# Mutating a nanobody against a Marinilactibacillus DUF2507 protein

The target is a DUF2507 domain-containing protein from Marinilactibacillus.

Target sequence: MAEELPKNASLDAILLLRDQLLENLLGEEIDDILYWAGKELARQKHAHSVNDLPAMFDLFSFGTLTLENQRKHKLEYRLTGEVVEERLNHHSSASFALETGYLAQQLQVIDQIYTEAIYEVKVRKKEVWITVQSDPKEPLS

Starting nanobody, numbered sequentially rather than by an antibody scheme: QVQLQESGGGLVQPGGSLRLSCAASGSDFELYSMGWYRQPPGKQREWVATINTRDFARYADSVKGRFAISRDNAKNTVYLQMNDLKPEDTAVYYCNAATRTTQSWGQGTQVTVSS

Predicted structure:
Amino acid sequence: MAEELPKNASLDAILLLRDQLLENLLGEEIDDILYWAGKELARQKHAHSVNDLPAMFDLFSFGTLTLENQRKHKLEYRLTGEVVEERLNHHSSASFALETGYLAQQLQVIDQIYTEAIYEVKVRKKEVWITVQSDPKEPLS
Amino acid sequence: QVQLQESGGGLVQPGGSLRLSCAASGSDFELYSMGWYRQPPGKQREWVATINTRDFARYADSVKGRFAISRDNAKNTVYLQMNDLKPEDTAVYYCNAATRTTQSWGQGTQVTVSS
Repeated sequence: MAEELPKNASLDAILLLRDQLLENLLGEEIDDILYWAGKELARQKHAHSVNDLPAMFDLFSFGTLTLENQRKHKLEYRLTGEVVEERLNHHSSASFALETGYLAQQLQVIDQIYTEAIYEVKVRKKEVWITVQSDPKEPLS
Repeated sequence: QVQLQESGGGLVQPGGSLRLSCAASGSDFELYSMGWYRQPPGKQREWVATINTRDFARYADSVKGRFAISRDNAKNTVYLQMNDLKPEDTAVYYCNAATRTTQSWGQGTQVTVSS
């Protein structure tokens, strides 16, 4: 039997790794572990400017990143696109903690302000919202 | 949009120094993160240094300890002091101004390090 090529092999690999294997391995701790891992990834794969971040998100197949709201110490990003839609179509509880930690750490380094982030999945809209909070009065570690 | 004009490039011997300037026209200079990038001959443009709106500077590993970025918000100008120059520093140097949603580039100034 000739092997059947997947319709989108790269996307299928992402679903397998992110939404099956890592969830099985990390269990209930997945968000905490992946948030930290995202920060570590950001330390190894630096953005030089906030304007680099959408391209880096595309490069890593995290999705299409858009800044929707900006306040003094709070940013609201929206994460969309085919990767996000397919992950949520197959796993409504898919973790986006890796992307969230990556974004938080990149912004902390770029802005030089203590920064953390949280995410919320909009399952029906097939998008993720990432809220980034910074505190210029907190020392950087 | 801000418009950027670089100056201060030129020919210098290895070990020498140059100071690049980038004058910005337009309002709200203090709200921009400012940076320097360079394009060596036959290569892609690469990041050199950035100074954010809080005056924190970051540098590429290849220039740490030799280059210093600074800004003067009163003069709408960013500077790149380049010391201990090496032939591999030869490039067109570009000034960059960015907010979270926009960015602008200067036309570039040539720096050539050669004996």

Every structure and outcome here is a computed prediction, not a laboratory measurement.

## Round 1: Arg54 to Ser, Thr99 to Phe

Given these two nanobody mutations, predicted binding is greatly diminished relative to the starting design, our first incumbent. Arg54 in CDR2 lies against target Ile113, while Thr99 in CDR3 only grazes target Val50 and Asn51. Serine may be too short to keep the first contact, and phenylalanine may crowd the second, but the variant has no reliable placement to inspect.

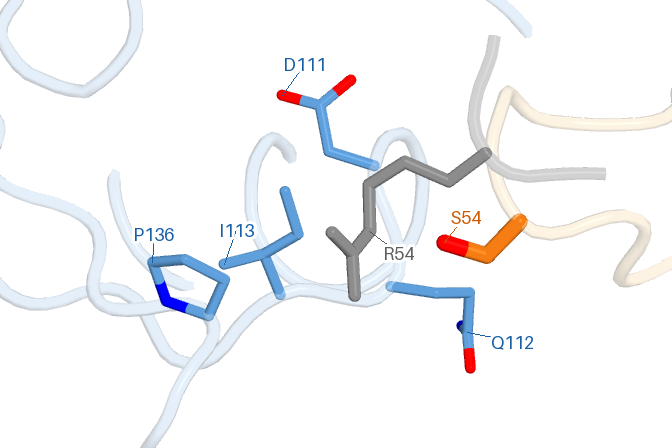
Arg54 to Ser near target Asp111, Gln112 and Ile113, with the old side chain gray, the new one orange and target residues blue. Only one of the repeated predictions is pictured each time, with dashes for its possible hydrogen bonds; the text counts only contacts that most of the models share.

## Round 2: Thr50 to Gly, Asn52 to Tyr, Arg100 to Tyr, Thr101 to Asn

Consider this set, which is predicted to worsen binding sharply. In the incumbent, Asn52 hydrogen-bonds to the backbone of target Asp111. Arg100 forms a salt bridge with that aspartate and rests against target Val50, Leu67, Gln70 and Leu75. Both threonines are peripheral. A bulky ring at 52 might disrupt the backbone bond, though the uncertain structure cannot single out a cause.

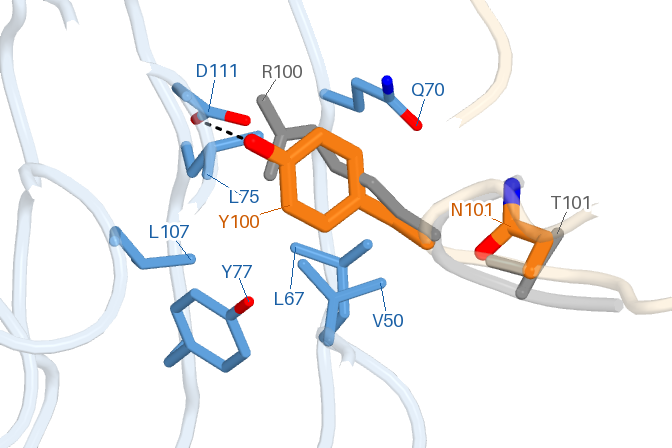
Arg100 to Tyr and Thr101 to Asn, with target Val50, Leu67, Gln70, Leu75 and Asp111.

## Round 3: Phe56 to Arg, Ala98 to Pro, Arg100 to Thr, Gln103 to Asp

If these mutations are introduced, the predicted verdict is severe impairment. Phe56 normally meets target Gln112, Gln103 meets target Asn51, and Ala98 brushes target Ser49 and Asn51. No dependable complex emerges. Threonine plausibly lacks the reach of Arg100, and proline could distort CDR3.

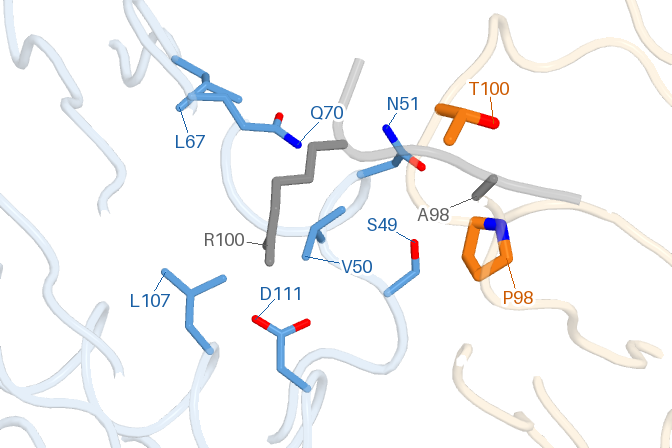
Arg100 to Thr and Ala98 to Pro, overlaid on the earlier pose near target Val50, Asn51, Leu67 and Asp111.

## Round 4: Ser33 to Tyr, Thr50 to Gly, Arg54 to Trp, Arg100 to Tyr

Predicted binding after these mutations is much stronger, and all four pass into the new incumbent. Ser33 in CDR1 has no consistent contact, whereas Tyr33 nestles against target Val50, Ile110 and Asp111 and hydrogen-bonds to the aspartate. Tyr100 gives up the salt bridge but keeps arginine's other four partners. Trp54 reaches target His73 and Asp111 as well as Ile113, and Gly50 drops a faint contact with target His48.

Elsewhere, the backbones of Thr99 and Thr102 bond to target Asn51, and Phe56 reaches target Pro139. Aromatic rings seem suited to this partly hydrophobic surface, although no single mutation can take the credit. Gly50 and Tyr100 also appear in round 2, so their company evidently matters.

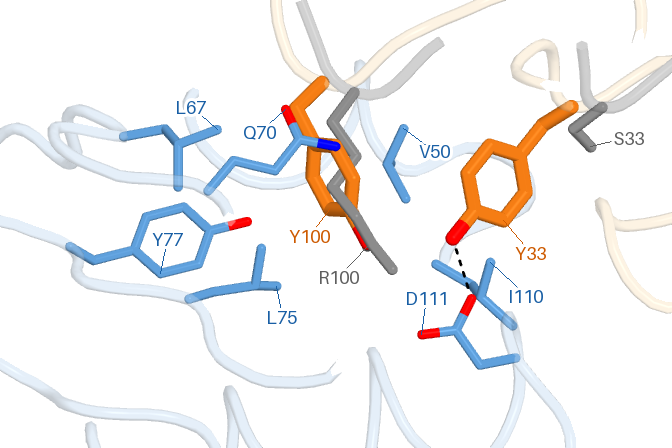
Arg100 to Tyr and Ser33 to Tyr, with target Val50, Leu67, Leu75, Ile110 and Asp111.

## Round 5: Thr99 to Tyr, Thr101 to Arg

This variant is set against the incumbent, and its predicted binding is far inferior. Thr99 bonds to target Asn51 through its backbone, and Thr101 only skims that residue. Larger side chains may push the loop out of position, but the modelled arrangement is too uncertain to tell.

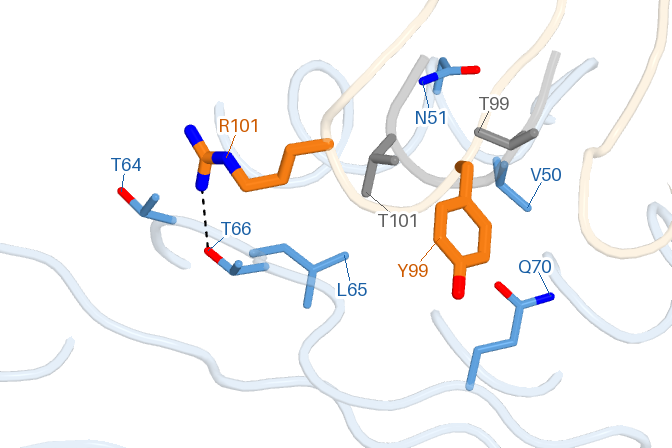
Thr99 to Tyr and Thr101 to Arg, with target Val50, Asn51, Thr66 and Gln70.

## Round 6: Tyr33 to Phe, Asn52 to Thr, Phe56 to Ile, Thr102 to Leu

Given these mutations, the model expects greatly diminished binding and cannot settle on a placement. Phenylalanine lacks the hydroxyl that Tyr33 offers target Asp111. Threonine lacks the amide of Asn52, which now bonds to the target backbone at Ile110 and Asp111. Either loss could matter, as could disturbing Phe56 beside target Gln112 or Thr102 beside target Asn51.

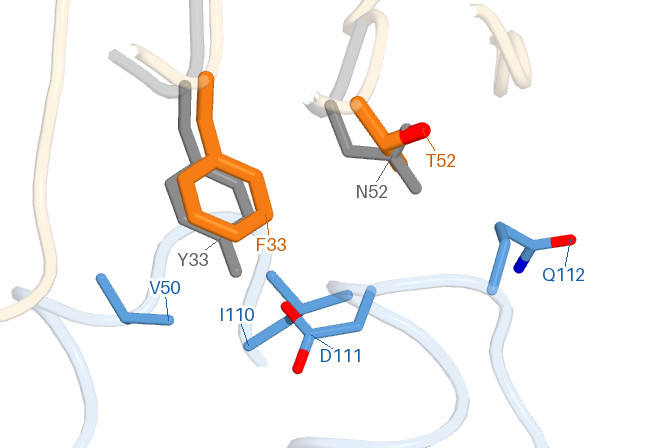
Tyr33 to Phe and Asn52 to Thr, with target Val50, Ile110, Asp111 and Gln112.

## Round 7: Tyr33 to Glu

Consider Tyr33 to Glu, which worsens predicted binding markedly. Glutamate hydrogen-bonds to target Ser49 and the Val50 backbone, but loses tyrosine's snug fit against Val50, Ile110 and Asp111 and its bond to the aspartate. A new bond from Tyr100 to target Asp111 does not compensate. The ring's coverage appears worth more than these polar contacts, and a negative charge probably sits poorly near Asp111.

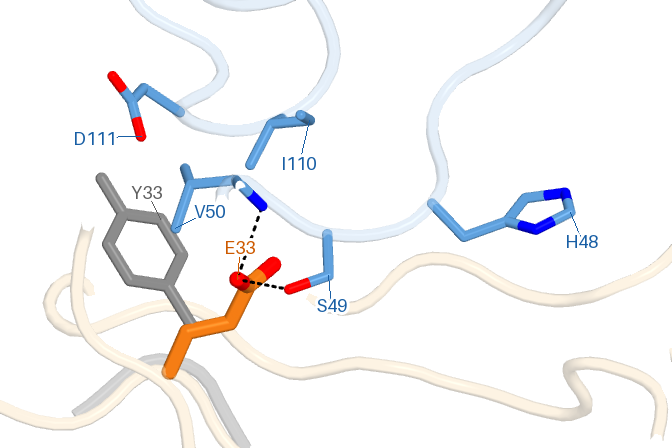
Tyr33 to Glu, with target Ser49, Val50, Ile110 and Asp111.

## Round 8: Tyr33 to His, Tyr100 to Phe

If this pair is introduced, the predicted verdict is severe impairment, with no trustworthy complex. Histidine is shorter than Tyr33 and may not span target Val50, Ile110 and Asp111. Phenylalanine keeps a ring for the patch around target Leu67 and Leu75 but loses the hydroxyl. Their effects cannot be separated.

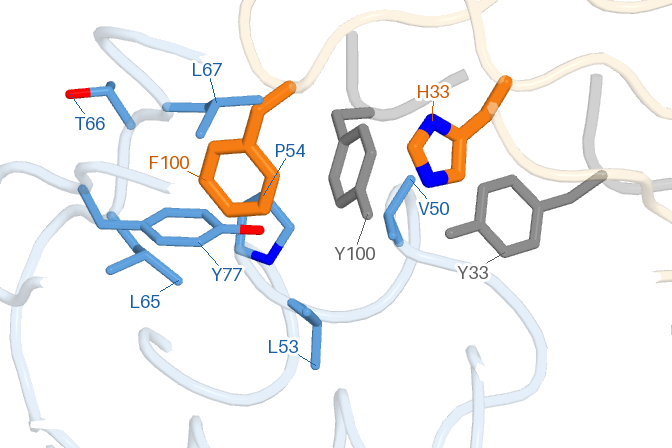
Tyr100 to Phe and Tyr33 to His, with target Val50, Leu67 and Tyr77.

## Round 9: Asn52 to Ser, Tyr100 to Glu, Thr101 to Ile, Thr102 to Ser

Predicted binding after this set is much weaker, and the nanobody's position becomes unclear. Glu100 would bring a charge to target Val50, Leu67 and Leu75, and Ser52 may fall short of the target backbone that asparagine reaches. The other two mutations alter the loop beside target Asn51, with unknown effect.

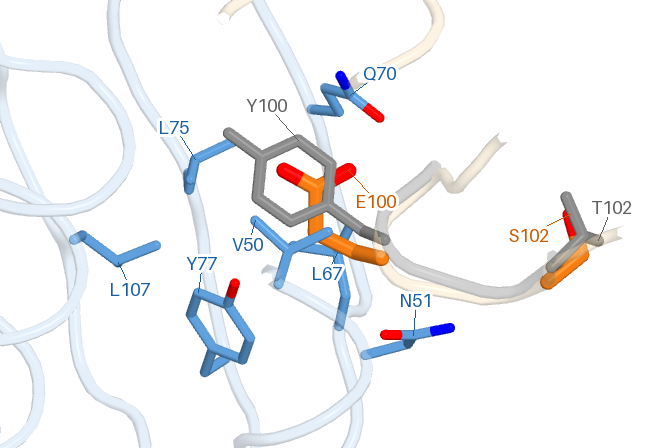
Tyr100 to Glu and Thr102 to Ser, with target Val50, Asn51, Leu67 and Leu75.

## Round 10: Trp54 to Arg, Gln103 to Glu

Set against the incumbent, this variant shows superior predicted binding and takes its place. Arg54 gives up tryptophan's contact with target His73, keeps Ile113, and hydrogen-bonds to the backbone of Asp111 and Gln112. Arginine's flexible stem and hydrogen-bond donors seem a good match for that exposed backbone.

Glu103 adds a bond to target Asn51, though it lies near the like charge of target Asp52. Ala98 also settles against target Asn51, while Thr99 loses its bond there and two other CDR2 contacts lapse.

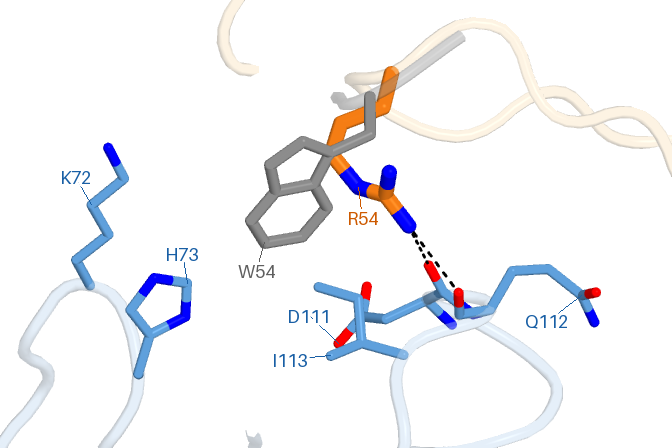
Trp54 to Arg, with target His73, Asp111, Gln112 and Ile113.

## Round 11: Asn52 to Phe, Arg54 to Lys, Phe56 to Asp, Tyr100 to Ser

Given these mutations, expected binding is greatly diminished, and no credible placement remains. Three alter the CDR2 residues facing target Ile110 through Ile113, and Phe52 cannot make asparagine's side-chain hydrogen bonds. Ser100 would also leave much of the patch at target Leu67 and Leu75 uncovered. Several losses may be adding up.

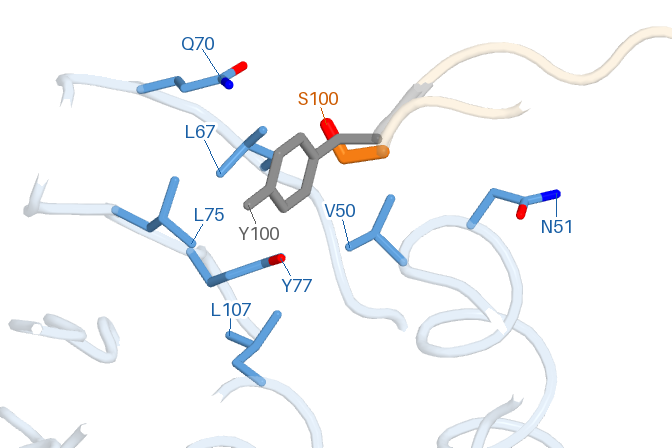
Tyr100 to Ser, overlaid on the earlier pose near target Val50, Leu67, Gln70 and Leu75.

## Round 12: Arg54 to Trp

Consider Arg54 to Trp, which worsens predicted binding. The ring again lies against target His73, Asp111 and Ile113, but arginine's backbone bonds disappear. Arg58 also trades a bond to the target Ala47 backbone for contact with Gln112. With Glu103 held constant, this round isolates position 54 and suggests that hydrogen bonding serves it better than aromatic bulk.

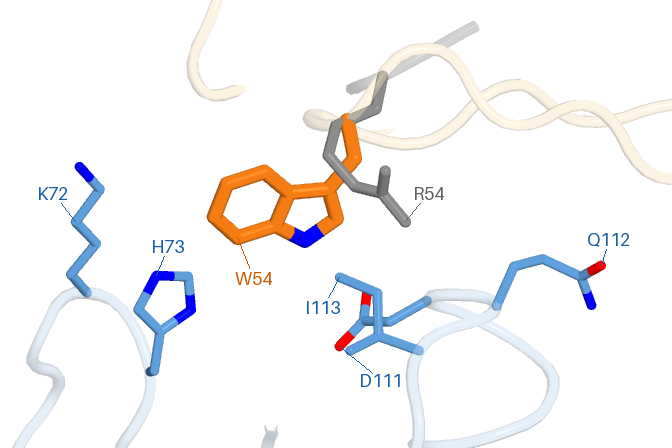
Arg54 to Trp, with target His73, Asp111, Gln112 and Ile113.

## Round 13: Tyr33 to Gln, Met34 to Leu, Phe56 to Asn, Glu103 to Gln

If these mutations are introduced, the predicted verdict is impairment. Gln33 still hydrogen-bonds to target Asp111 but loses the ring's close contacts, and Gln103 loses the bond to target Asn51. Asn56 still meets target Gln112, and position 34 stays out of the interface. Tyr100 gains contacts with target Leu107 and Asp111, apparently too little to offset the losses.

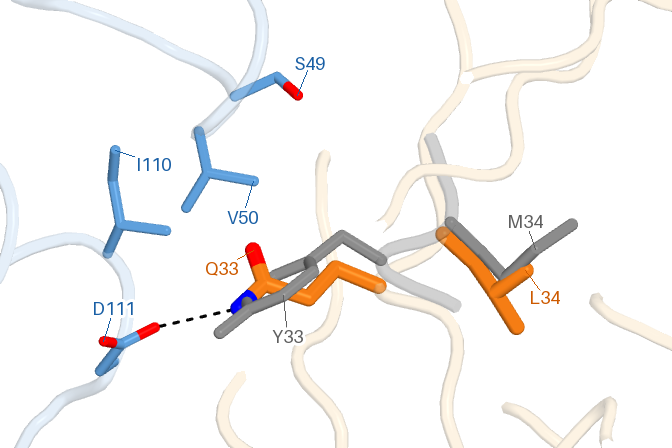
Tyr33 to Gln and Met34 to Leu, with target Val50, Ile110 and Asp111.

## Round 14: Tyr33 to His, Arg58 to Lys, Thr99 to Ser, Tyr100 to Lys

Predicted binding after this set is much weaker, with the complex left unresolved. Both of these tyrosines lose their broad contact surfaces together. Arg58 bonds to the target backbone at Ala47 and His48 while leaning on Val109 and Ile110, a bridging role that lysine may not reproduce. Thr99 has little contact to lose.

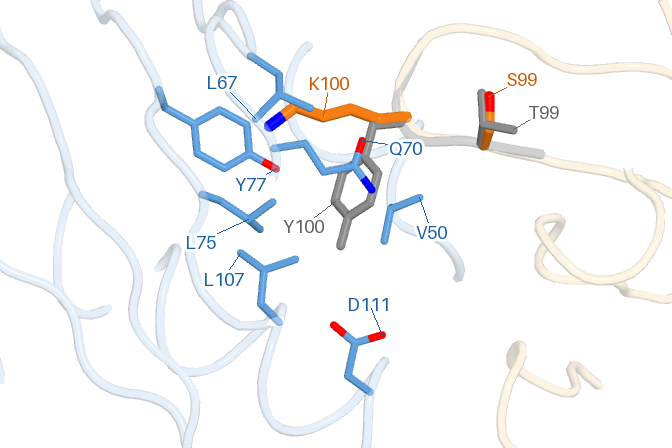
Tyr100 to Lys and Thr99 to Ser, overlaid on the earlier pose near target Val50, Leu67, Leu75 and Asp111.

## Round 15: Phe56 to Gly

Set against the incumbent, the Phe56 to Gly variant has superior predicted binding and is carried forward. Removing the ring leaves only a glancing contact with target Gln112. The backbone of neighboring Ala57 now hydrogen-bonds to that glutamine, while Arg54 loses its own bond there. Glycine's small size and flexibility may let CDR2 settle more comfortably.

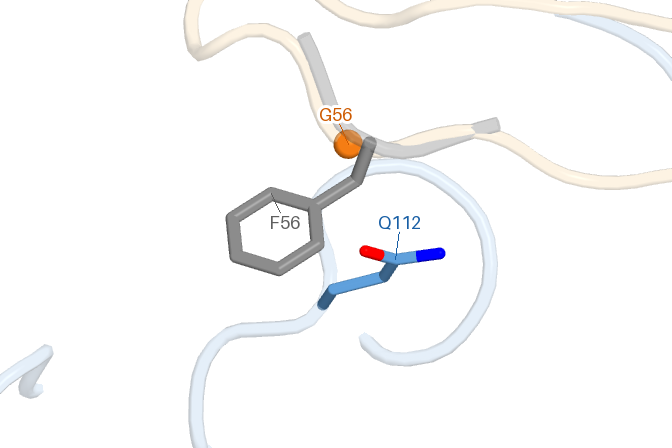
Phe56 to Gly, with target Gln112.

## Round 16: Tyr33 to Arg, Thr99 to Ser

Given this pair, the model expects diminished binding. Arg33 forms a salt bridge with target Asp111 and keeps contact with Val50, but loses Ile110. Ser99 grazes the target much as threonine does. Elsewhere, Arg54 loses its bond to the target Asp111 backbone, and Ala98 and Glu103 loosen their hold on target Asn51. Complementary charge seems an incomplete substitute for the ring's fit.

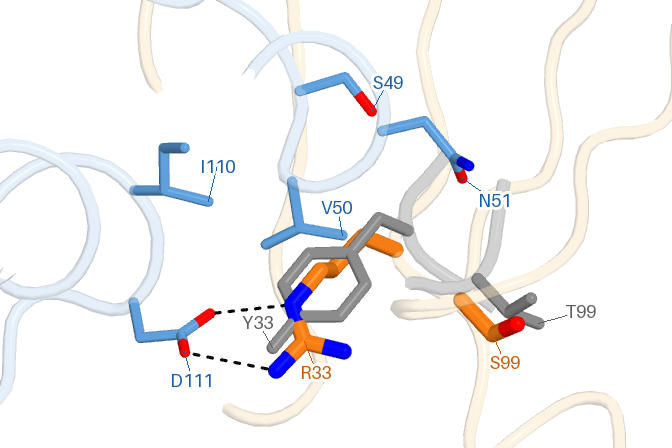
Tyr33 to Arg and Thr99 to Ser, with target Val50, Asn51, Ile110 and Asp111.

## Round 17: Tyr33 to Val, Gly56 to Gln, Ala98 to Ser, Tyr100 to Gln

Consider these mutations, which worsen predicted binding sharply and leave the docking uncertain. They remove both rings flanking target Val50, restore a side chain beside target Gln112, and add a hydroxyl where Ala98 meets target Asn51. The missing rings are plausible causes, though neither is tested alone here.

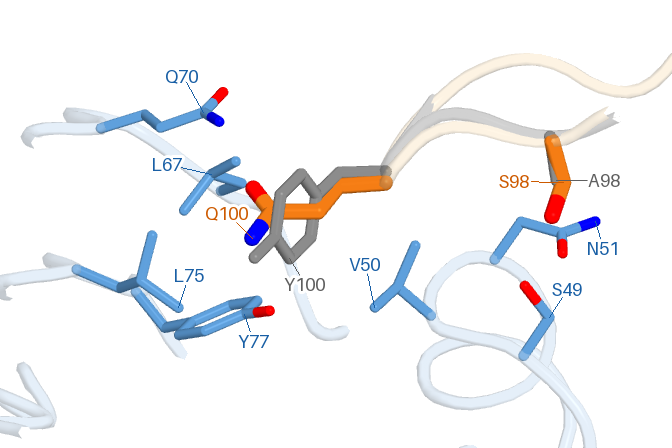
Tyr100 to Gln and Ala98 to Ser, overlaid on the earlier pose near target Val50, Asn51, Leu67 and Leu75.

## Round 18: Tyr33 to Val

If Tyr33 to Val is introduced alone, the predicted verdict is severe impairment. Valine merely brushes target Ser49, abandoning Val50, Ile110 and Asp111. Tyr100 picks up a bond to target Asp111 without rescuing the design. Position 33 evidently needs reach as well as hydrophobic character.

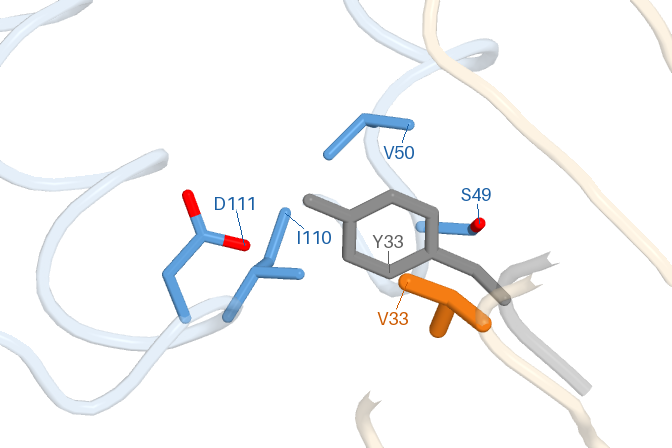
Tyr33 to Val, with target Ser49, Val50, Ile110 and Asp111.

## The resulting design

The round 15 design is the best overall, with a confidently modelled interface and far better predicted binding than the start. It carries Ser33 to Tyr, Thr50 to Gly, Phe56 to Gly, Arg100 to Tyr and Gln103 to Glu, with position 54 back at arginine.

Final sequence: QVQLQESGGGLVQPGGSLRLSCAASGSDFELYYMGWYRQPPGKQREWVAGINTRDGARYADSVKGRFAISRDNAKNTVYLQMNDLKPEDTAVYYCNAATYTTESWGQGTQVTVSS

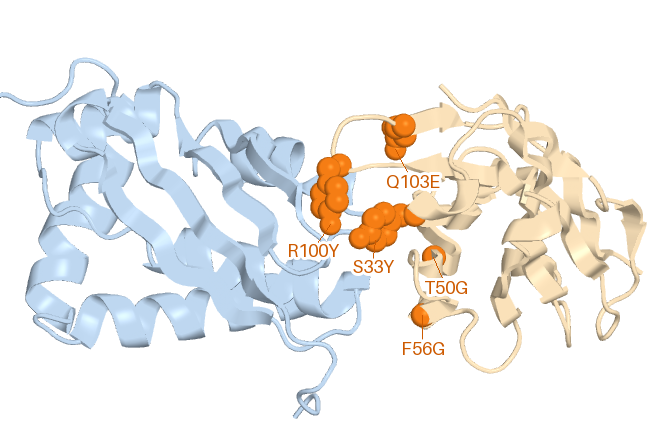
The whole final complex, with the target pale blue, the nanobody pale orange and side chains that differ from the start as orange spheres.

## What this target wants from a binder

The predictions most clearly favor tyrosine at nanobody position 33, where it covers target Val50 and Ile110 and hydrogen-bonds to Asp111. Both single substitutions there fare far worse. They also favor a large side chain at 100, against target Val50, Leu67, Gln70 and Leu75, although tyrosine's contribution is never isolated.

In CDR2, the favored designs use Asn52, Arg54 and Arg58 to hydrogen-bond to the target backbone at Ile110, Asp111 and His48. Single mutations support arginine over tryptophan at 54 and glycine over phenylalanine at 56. In CDR3, Ala98 and Glu103 engage target Asn51, though the glutamate's own benefit is unproven.

The predictions argue against short or acidic residues at 33. Less firmly, because the evidence comes from combined mutations, they also discourage replacing Asn52, putting small or acidic residues at 100, and adding bulk at 99 or 101.